# Tuning an antibody against a lipocalin-like domain

The starting design was an antibody Fv set against a lipocalin-like domain-containing protein from Flavobacteriaceae. Every structure and binding change here came from a computational model, with nothing measured.

Target: MSIFLFSCESEEDDSGIIDSNDNNTSTSWADNYWKKSGEEVYIDLTSETPKFCSNGNPVPGTYSSLRWENTNIAFFTLFNAGDEVEFRIQKNGNSLILAPWDAAAQQTHNPSTYSLSNEFPCDGGGGSTTDNGEIAFYTRKDNGCSSISITVGSITQYLQYYYPDGISDCTQGEVFSLPVGNHSFTAKCNSTTWSGNFQITSGGCLIFDLQ

Starting design: VH: EVKLEESGGGLVQPGGSMKLSCAASGFGDDNQPMDWVRQSPEKGLEWVAEIKPKSNFYAIHYAESVKGRFTVSRDDSKSSVYLQMNSLRAEDTGIYYCSGGNFKYWGQGTLVTVSA VL: QVVLTQSPGIMSASPGEKVTITCSASSSVSSIYWFQQKPGTSPKLWIYSTSILASGVPARFRGSGSGTSYSLTISRMEAEDAATYYCQQNDGKPRTFGGGTKLEIK

Computed backbone of the complex, before any changes:
């Protein structure tokens, strides 16, 4: 039996509420790959835990299983780089709305529409050299340590200079060349730590100010 | 140069609502954590809320005293951060600051007075 | 949540005196930020990561400490240093501030 999520009020019926017909089968609609409108971002809901793919690369972190509130709405959590973010998934006709969820406020933040996808192009960093981009980490001032250790994946590099006037390209700062997609970092200076996530675009140069 | 400019404060009755705005400029990109901090004579400086940038999936956190009543949000296309305040109480009275870059930058503040 | 207790709440110092303001945490933190605030203005980041002076802060200021015990020291008080100083931890959530120390010039 097909599983279909029914939509909440105000949803347009052009989704063709086709079906049938079995109360137990209504979540199978989600068991697909989905692509974010206008971006190379995908979510795989075919497995017990969701996975994001961004620009050909898996988004790292610990994903929880889906928690279904009803046949149209599910939640999952991504723990990444020291932050926990809950996401809400909602059926919207033949599409899916996905957004970070603010549980305290009971509302979504920056929702996006995803459409069905025949593919989940998440081969990881196995692409060509044109599938890489750069990030340059820097700080504008002396942070009181001899160097700031910056770790991305399994690679640690050391930022030993500061740039009071900023930087404008990836010929300065502490530069990582990374596969296109989402990455995380940690950085340390004495007892101070920074962490976060960033997106690499093909041939791009992301300038990242460690605050 | 970085500038933060709060607006939307004023006088409101208990139980009322108010929305504060913070216009940010000079950051280069919108990859900065943003915070709301308030100040009163009775409690001094009190952290209210944070919202992380898109690169951190817009993670949101609140002080316990405001959970369920206040909502922080950001609109990167307008370089702006907002604080929606509902069910306001007398103890919410204070100057509300927008702060960015892990408290490196502060606006001038906007006064919120909750009084009958 | 981590409670920060500043001491003293108010103090006066003559020009040239050494000033020490303390910030005690209810549980261990990785670092402390310090803010200076003068009447009618917003707080300014003064010291970050326990010991690093923010841009434009005079070298007579020093931050130190670890674990639960932190301090801000002025080696030689100047009239312009009269202000209220706040400590802050932002290791964890909620972020918390100390109650402030009002420093007056005598």
């Amino acid at each position: 039996m097909s599983i279909f999520l029914f939509s909440c009020e105000s949803e347009e019926d052009d989704s063709g509420i086709i079906d049938s017909n079995d109360n137990n089968t209504s979540t199978s609609w989600a068991d697909n790959y989905w692509k974010k409108s206008g971006e190379e971002v995908y979510i795989d809901l075919t497995s017990e835990t969701p996975k994001f793919c961004s620009n050909g690369n898996p988004v790292p972190g610990t994903y929880s299983s889906l928690r279904w509130e009803n046949t149209n709405i599910a939640f999952f959590t991504l723990f990444n780089a020291g932050d926990e973010v809950e996401f809400r998934i909602q059926k919207n006709g033949n599409s899916l709305i996905l957004a970070p969820w603010d549980a305290a406020a009971q509302q979504t933040h920056n929702p996006s529409t995803y459409s069905l996808s025949n593919e989940f192009p998440c081969d990881g960093g196995g692409g060509s050299t044109t599938d890489n981009g750069e990030i340059a980490f820097y700080t504008r001032k002396d942070n009181g340590c001899s160097s700031i250790s910056i770790t991305v994946g399994s690679i640690t590099q050391y930022l030993q200079y500061y740039y009071p006037d900023g930087i404008s390209d990836c010929t300065q700062g502490e530069v990582f060349s990374l596969p296109v997609g989402n990455h995380s970092f940690t950085a340390k200076c004495n007892s101070t730590t920074w962490s976060g996530n960033f997106q690499i675009t093909s041939g791009g140069c992301l300038i990242f100010d460690l605050q | 140069e970085v500038k933060l400019e709060e607006s939307g404060g004023g006088l409101v009755q208990p139980g009322g609502s108010m929305k504060l705005s913070c216009a940010a400029s000079g950051f280069g990109d919108d990859n900065q954590p943003m915070d709301w901090v308030r100040q009163s004579p009775e409690k001094g400086l009190e952290w209210v809320a944070e919202i992380k940038p898109k690169s951190n999936f817009y993670a949101i956190h609140y002080a316990e005293s405001v959970k369920g009543r206040f909502t922080v949000s950001r609109d990167d296309s307008k370089s702006s951060v907002y604080l929606q305040m509902n069910s306001l109480r007398a103890e919410d009275t204070g100057i509300y600051y927008c702060s960015g870059g892990n408290f490196k930058y502060w606006g001038q503040g906007t006064l919120v007075t909750v009084s009958a | 949540q981590v409670v920060l207790t500043q001491s003293p709440g108010i103090m006066s110092a003559s020009p040239g005196e050494k000033v020490t303001i303390t910030c005690s945490a209810s549980s261990s933190v990785s670092s402390i930020y310090w803010f200076q605030q003068k009447p009618g203005t917003s707080p300014k980041l003064w010291i970050y990561s326990t010991s690093i002076l923010a841009s434009g802060v005079p070298a007579r200021f020093r931050g130190s400490g670890s674990g639960t015990s932190y301090s801000l020291t002025i080696s030689r008080m100047e009239a312009e240093d009269a202000a209220t100083y706040y400590c802050q931890q932002n290791d964890g959530k909620p972020r918390t501030f100390g109650g402030g120390t009002k420093l007056e010039i005598k």

H: and L: mark the antibody's heavy and light chains, each numbered sequentially; target residues have no prefix.

CDR-H2 dominated the initial interface. H:F57 lay against hydrophobic V59, L78, V85 and F87, with H:Y58 beside H109 and N110. H:K52 and L:K93 formed salt bridges with D83, while H:K54 paired with E39 near the like-charged K36. Framework residues H:I60 and H:Y62 rested on D102. This was the first reference, the best design so far against which each new one was compared.

## 1. H:Y105->F/L:Y48->R

This design was predicted to bind worse. H:Y105 had made no steady contact, and L:Y48 only grazed D142 and N143. The variant could not be placed reliably, leaving the cause unclear.

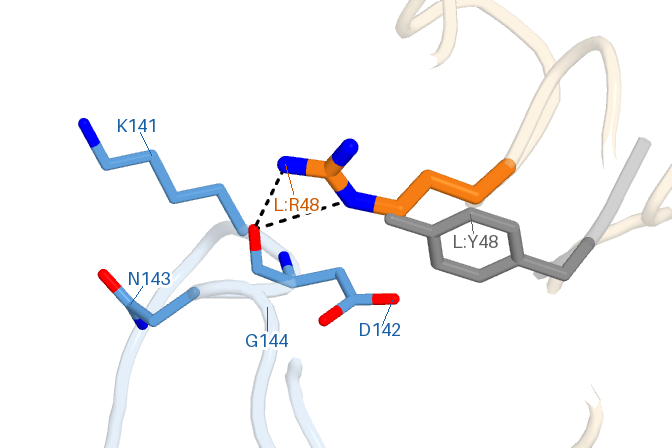
L:Y48->R near D142 and N143, with the old side chain gray, the new one orange and target residues blue. Only one of the repeated predictions is pictured each time, with dashes for its possible hydrogen bonds; the text goes by what most predictions agree on, which may be fewer bonds.

## 2. H:F57->L/H:Y58->W/L:S49->K

The modelled interaction got weaker, and the pose was uncertain. L:S49 had lacked steady contacts, but both heavy-chain rings lay on the target. Leucine may have covered the hydrophobic patch less fully, or tryptophan crowded H109 and N110.

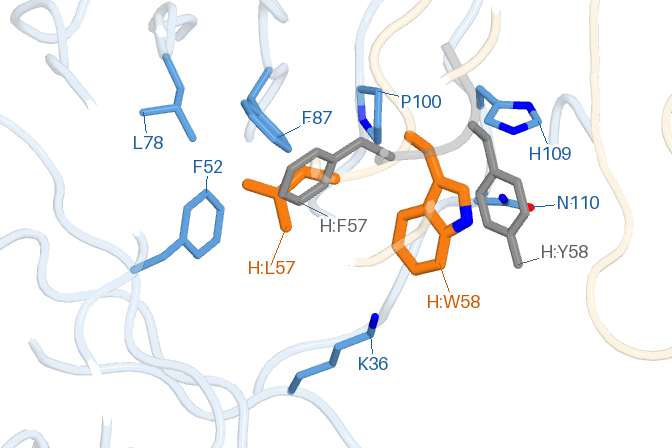
H:F57->L/H:Y58->W beside L78, F87, H109 and N110.

## 3. H:Q32->N/H:K104->R/L:G92->N

Predicted binding improved greatly, making this the reference. None of the original residues had held a steady contact. In a shifted pose, H:N32 hydrogen-bonded to S146, while H:R104 formed a salt bridge with D142, hydrogen-bonded to the G144 backbone and lay along G144 and C145. Arginine's broad, charged tip can serve several partners at once, which plausibly suited this loop. L:N92 made no lasting contact.

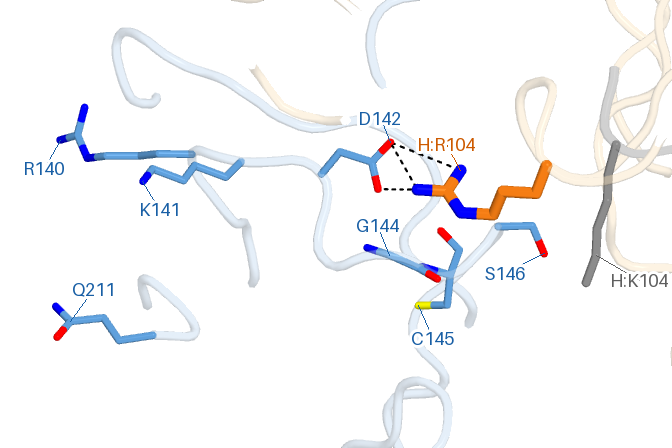
H:K104->R beside D142, G144 and C145.

## 4. H:K54->I/H:S55->A/H:N56->S

These substitutions were expected to hurt badly. Isoleucine could not keep H:K54's salt bridge to E39, and the other two positions had only brushed the target. With no trustworthy pose, one possibility was that a greasy side chain fitted poorly near charged K36 and E39.

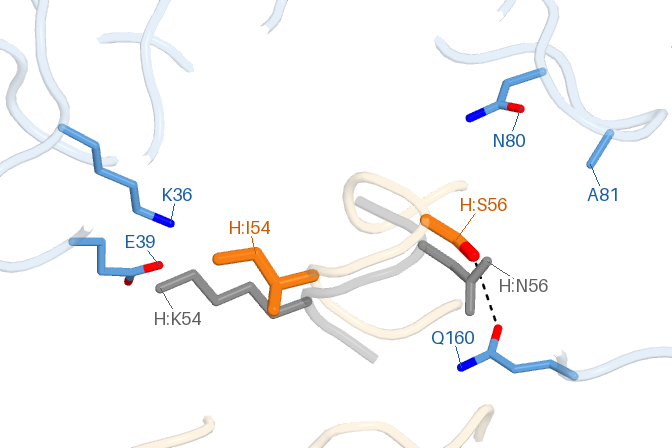
H:K54->I/H:N56->S near K36, E39, N80 and A81.

## 5. H:P33->F/H:N56->R

The pair was predicted to bind better and became the reference. H:P33 had rested on S146, whereas phenylalanine leaned on Q160. H:N56 had made only glancing contacts, but the longer, positive arginine reached E174 for a salt bridge and hydrogen-bonded to the Y158 backbone. Either substitution could have supplied the gain.

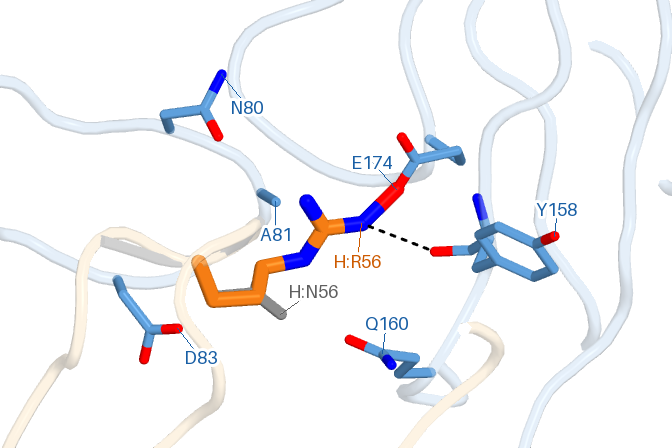
H:N56->R near Y158, Q160 and E174.

## 6. H:F57->V/L:D91->N

Here the modelled interaction became much weaker, with no dependable pose. L:D91 had no steady partner, so suspicion fell on H:F57. Valine, like leucine earlier, may have been too small for the patch around L78 and F87.

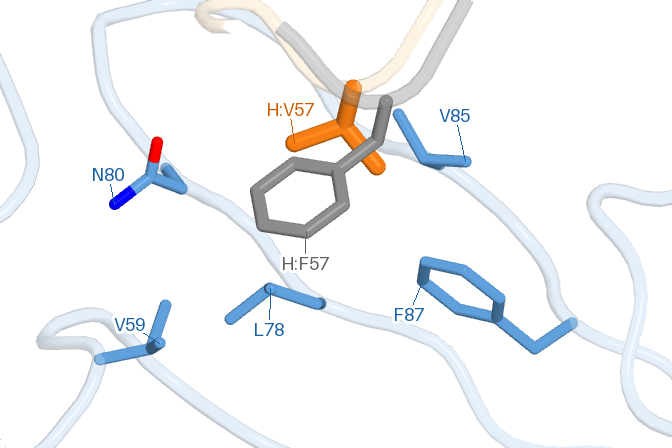
H:F57->V, overlaid on the earlier design's pose, beside V59, L78, V85 and F87.

## 7. H:K54->E/L:S31->Y

This combination was expected to help and was carried forward as the reference. Reversing the charge at H:54 swapped partners: glutamate paired with K36 and now sat near the like-charged E39. L:S31 had scarcely reached Y162, but tyrosine packed against both Y162 and P164. Since the charge swap looked like an even trade, the added ring was the likelier contributor, though it was not tested alone.

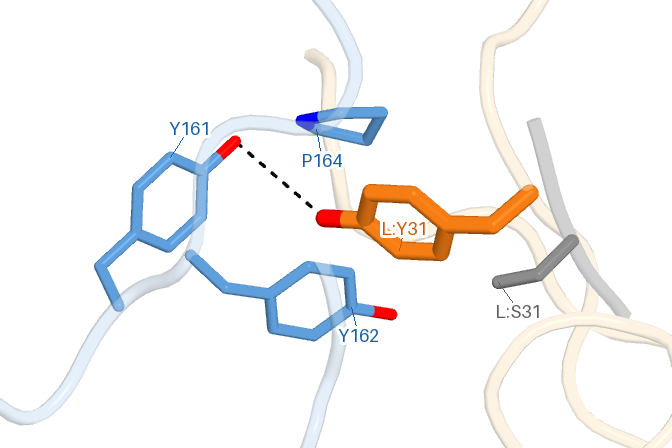
L:S31->Y beside Y162 and P164.

## 8. H:N102->Q/L:N90->R

Predicted binding fell sharply. Both positions had been nearly idle; now H:Q102 packed on Y162, and L:R90 bonded with D142 and Y162. However, L:Y31 lost Y162, H:F57 lost its contact with F52, and L:D91 approached the like-charged D165. The new contacts may have come at the expense of better ones.

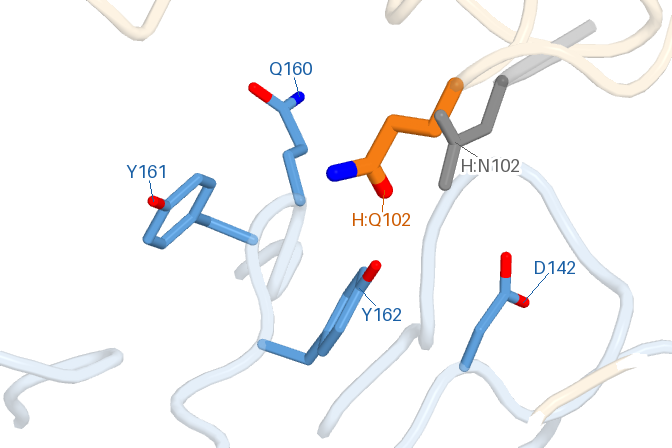
H:N102->Q near D142 and Y162.

## 9. H:D30->S/L:A54->K

The design was predicted to bind worse. H:D30 had skimmed S146, S147 and Y158, and neither replacement engaged the target. H:R104 lost its hydrogen bond to G144, suggesting an indirect effect.

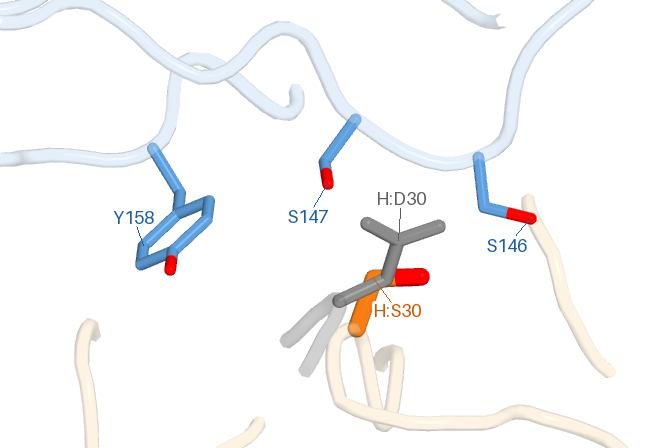
H:D30->S near S146, S147 and Y158.

## 10. L:I52->N/L:N90->R/L:R95->V

Predicted binding stayed about level, so the reference stood. L:52 gave up faint contacts with K141 and D142, and L:95 had no steady partner either way. L:R90 again paired with D142, but L:Y33 lost its hydrogen bond there and L:Y31 left Y162. Gains and losses may have cancelled.

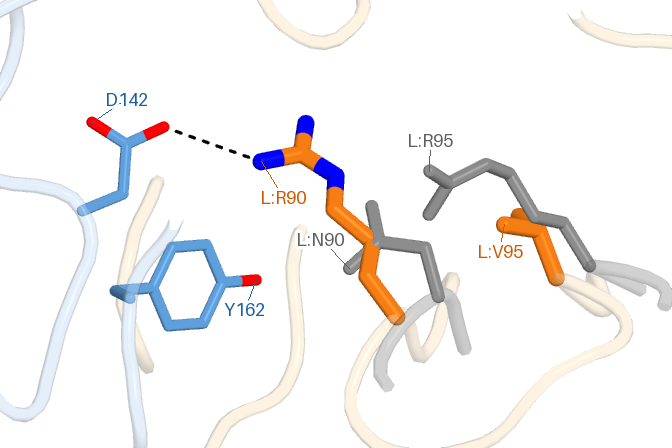
L:N90->R/L:R95->V with D142 and Y162.

## 11. H:D29->F/H:N31->D/H:R56->N

The modelled interaction got far weaker. H:F29 lost aspartate's light touch on Y158, and H:31 traded a backbone hydrogen bond to Q160 for packing on Y158. Asparagine at H:56 gave up the E174 salt bridge and A81 packing, a plausible cost. H:Y62 also lost its packing on D102 and A104.

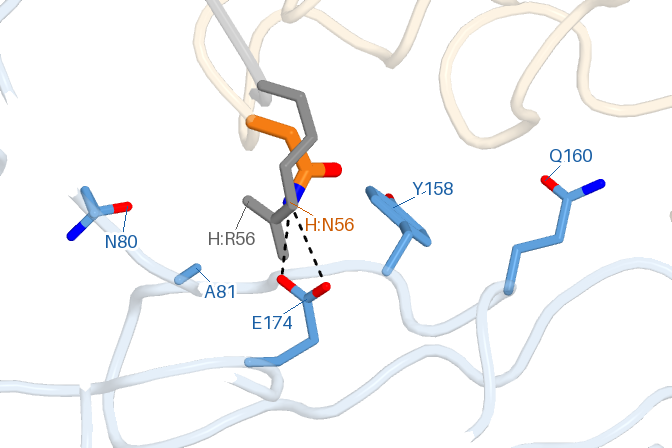
H:R56->N near A81, Y158 and E174.

## 12. H:F33->N/H:M34->F/H:R56->N

This set was expected to hurt. H:33 lost its packing on Q160, and H:56 again lost E174, removing both features gained in design 5. H:34 had no steady contact before or after, so any effect there was probably internal.

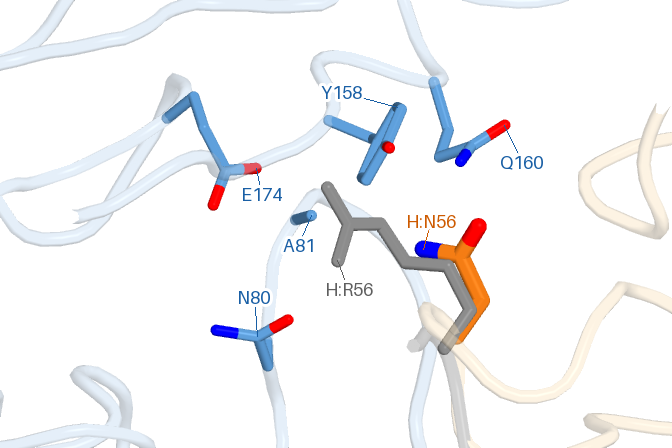
H:R56->N near A81, Q160 and E174.

## 13. H:N32->T/H:R104->F

The result was predicted to bind much worse. Threonine lost asparagine's hydrogen bond to S146. Phenylalanine still covered D142 and G144 but could provide neither arginine's salt bridge nor its hydrogen bond. This loop seemed to need polar partners as well as shape.

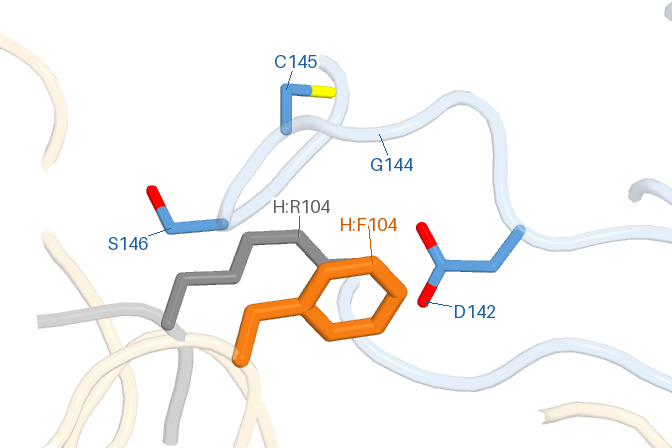
H:R104->F beside D142, G144 and C145.

## 14. H:D29->F/H:N102->Q

Modelled binding weakened. H:F29 again found no partner. H:Q102 hydrogen-bonded to the S146 backbone, replacing slight contacts with D142 and Y162, but H:R104 lost its bond to G144 and H:F57 lost F52. As in design 8, the longer amide may have disturbed the fit.

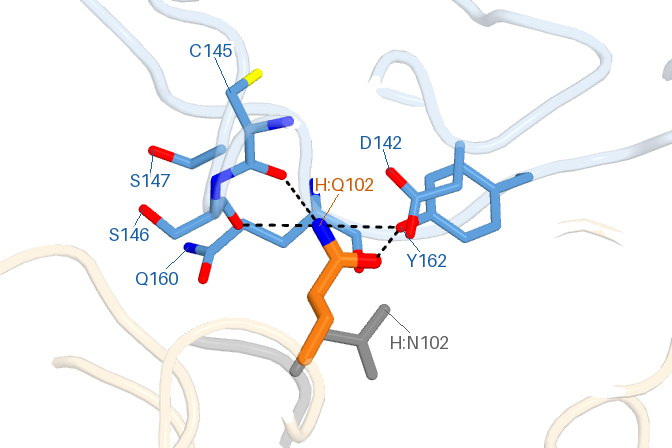
H:N102->Q near D142, S146 and Y162.

## 15. H:F33->L/L:S30->A

These substitutions were expected to hurt. Alanine at L:30 kept serine's packing on P164, whereas leucine at H:33 only brushed Q160. That pointed to the lost ring, whose flat face probably suited the glutamine better.

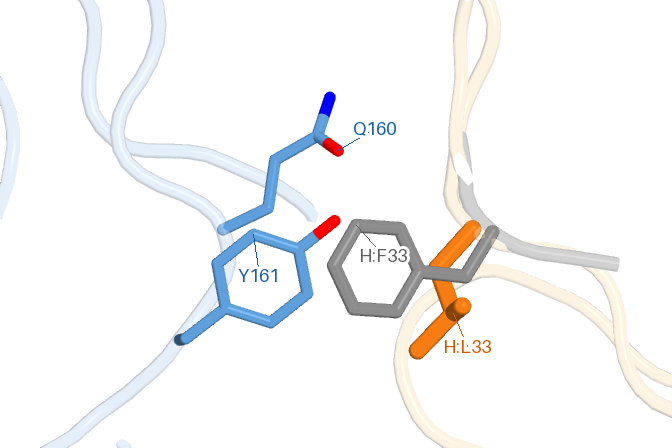
H:F33->L beside Q160 and Y161.

## 16. H:Y58->Q/H:G101->T

A much weaker interaction was predicted, and the pose was unresolved. H:Y58 had packed on P100 and N110, while H:G101 lay just within reach of S146. Losing the ring or crowding glycine's space could each have been responsible.

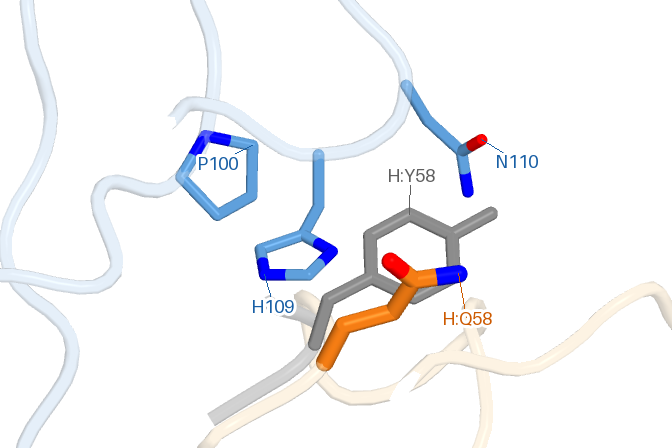
H:Y58->Q beside P100, H109 and N110.

## What this target wants

Design 7 was the best overall, with a confidently modelled interface and far better predicted binding than the start. It carried H:Q32->N/H:P33->F/H:K54->E/H:N56->R/H:K104->R/L:S31->Y/L:G92->N.

Final design: VH: EVKLEESGGGLVQPGGSMKLSCAASGFGDDNNFMDWVRQSPEKGLEWVAEIKPESRFYAIHYAESVKGRFTVSRDDSKSSVYLQMNSLRAEDTGIYYCSGGNFRYWGQGTLVTVSA VL: QVVLTQSPGIMSASPGEKVTITCSASSSVSYIYWFQQKPGTSPKLWIYSTSILASGVPARFRGSGSGTSYSLTISRMEAEDAATYYCQQNDNKPRTFGGGTKLEIK

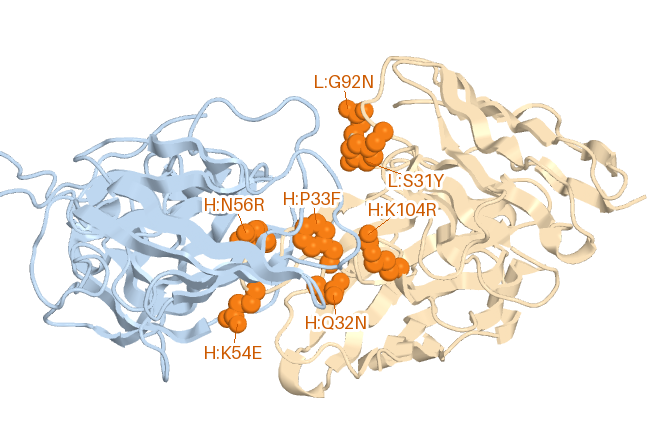
The final complex, with the target pale blue, the binder pale orange and side chains changed from the start as orange spheres.

Substitutions always came in groups, so each position's share remains an inference. The predictions favor aromatic rings at H:57 on the hydrophobic patch, H:58 against P100 and N110, H:33 on Q160, and L:31 against Y162 and P164.

They also favor positive side chains facing the target's acids: lysine at H:52 for D83, and arginine at H:56 for E174 and at H:104 for D142 and the neighboring backbone. Asparagine suits H:32 beside S146, and H:54 appears to accept either charge. Framework contacts from H:I60 and H:Y62, and the hold of L:Y33, L:Y48 and L:S49 on D142, complete the main interface.

The predictions argue against shrinking those rings, removing the charges at H:54, H:56 or H:104, lengthening H:N102, or adding contacts that displace existing ones around D142 and Y162.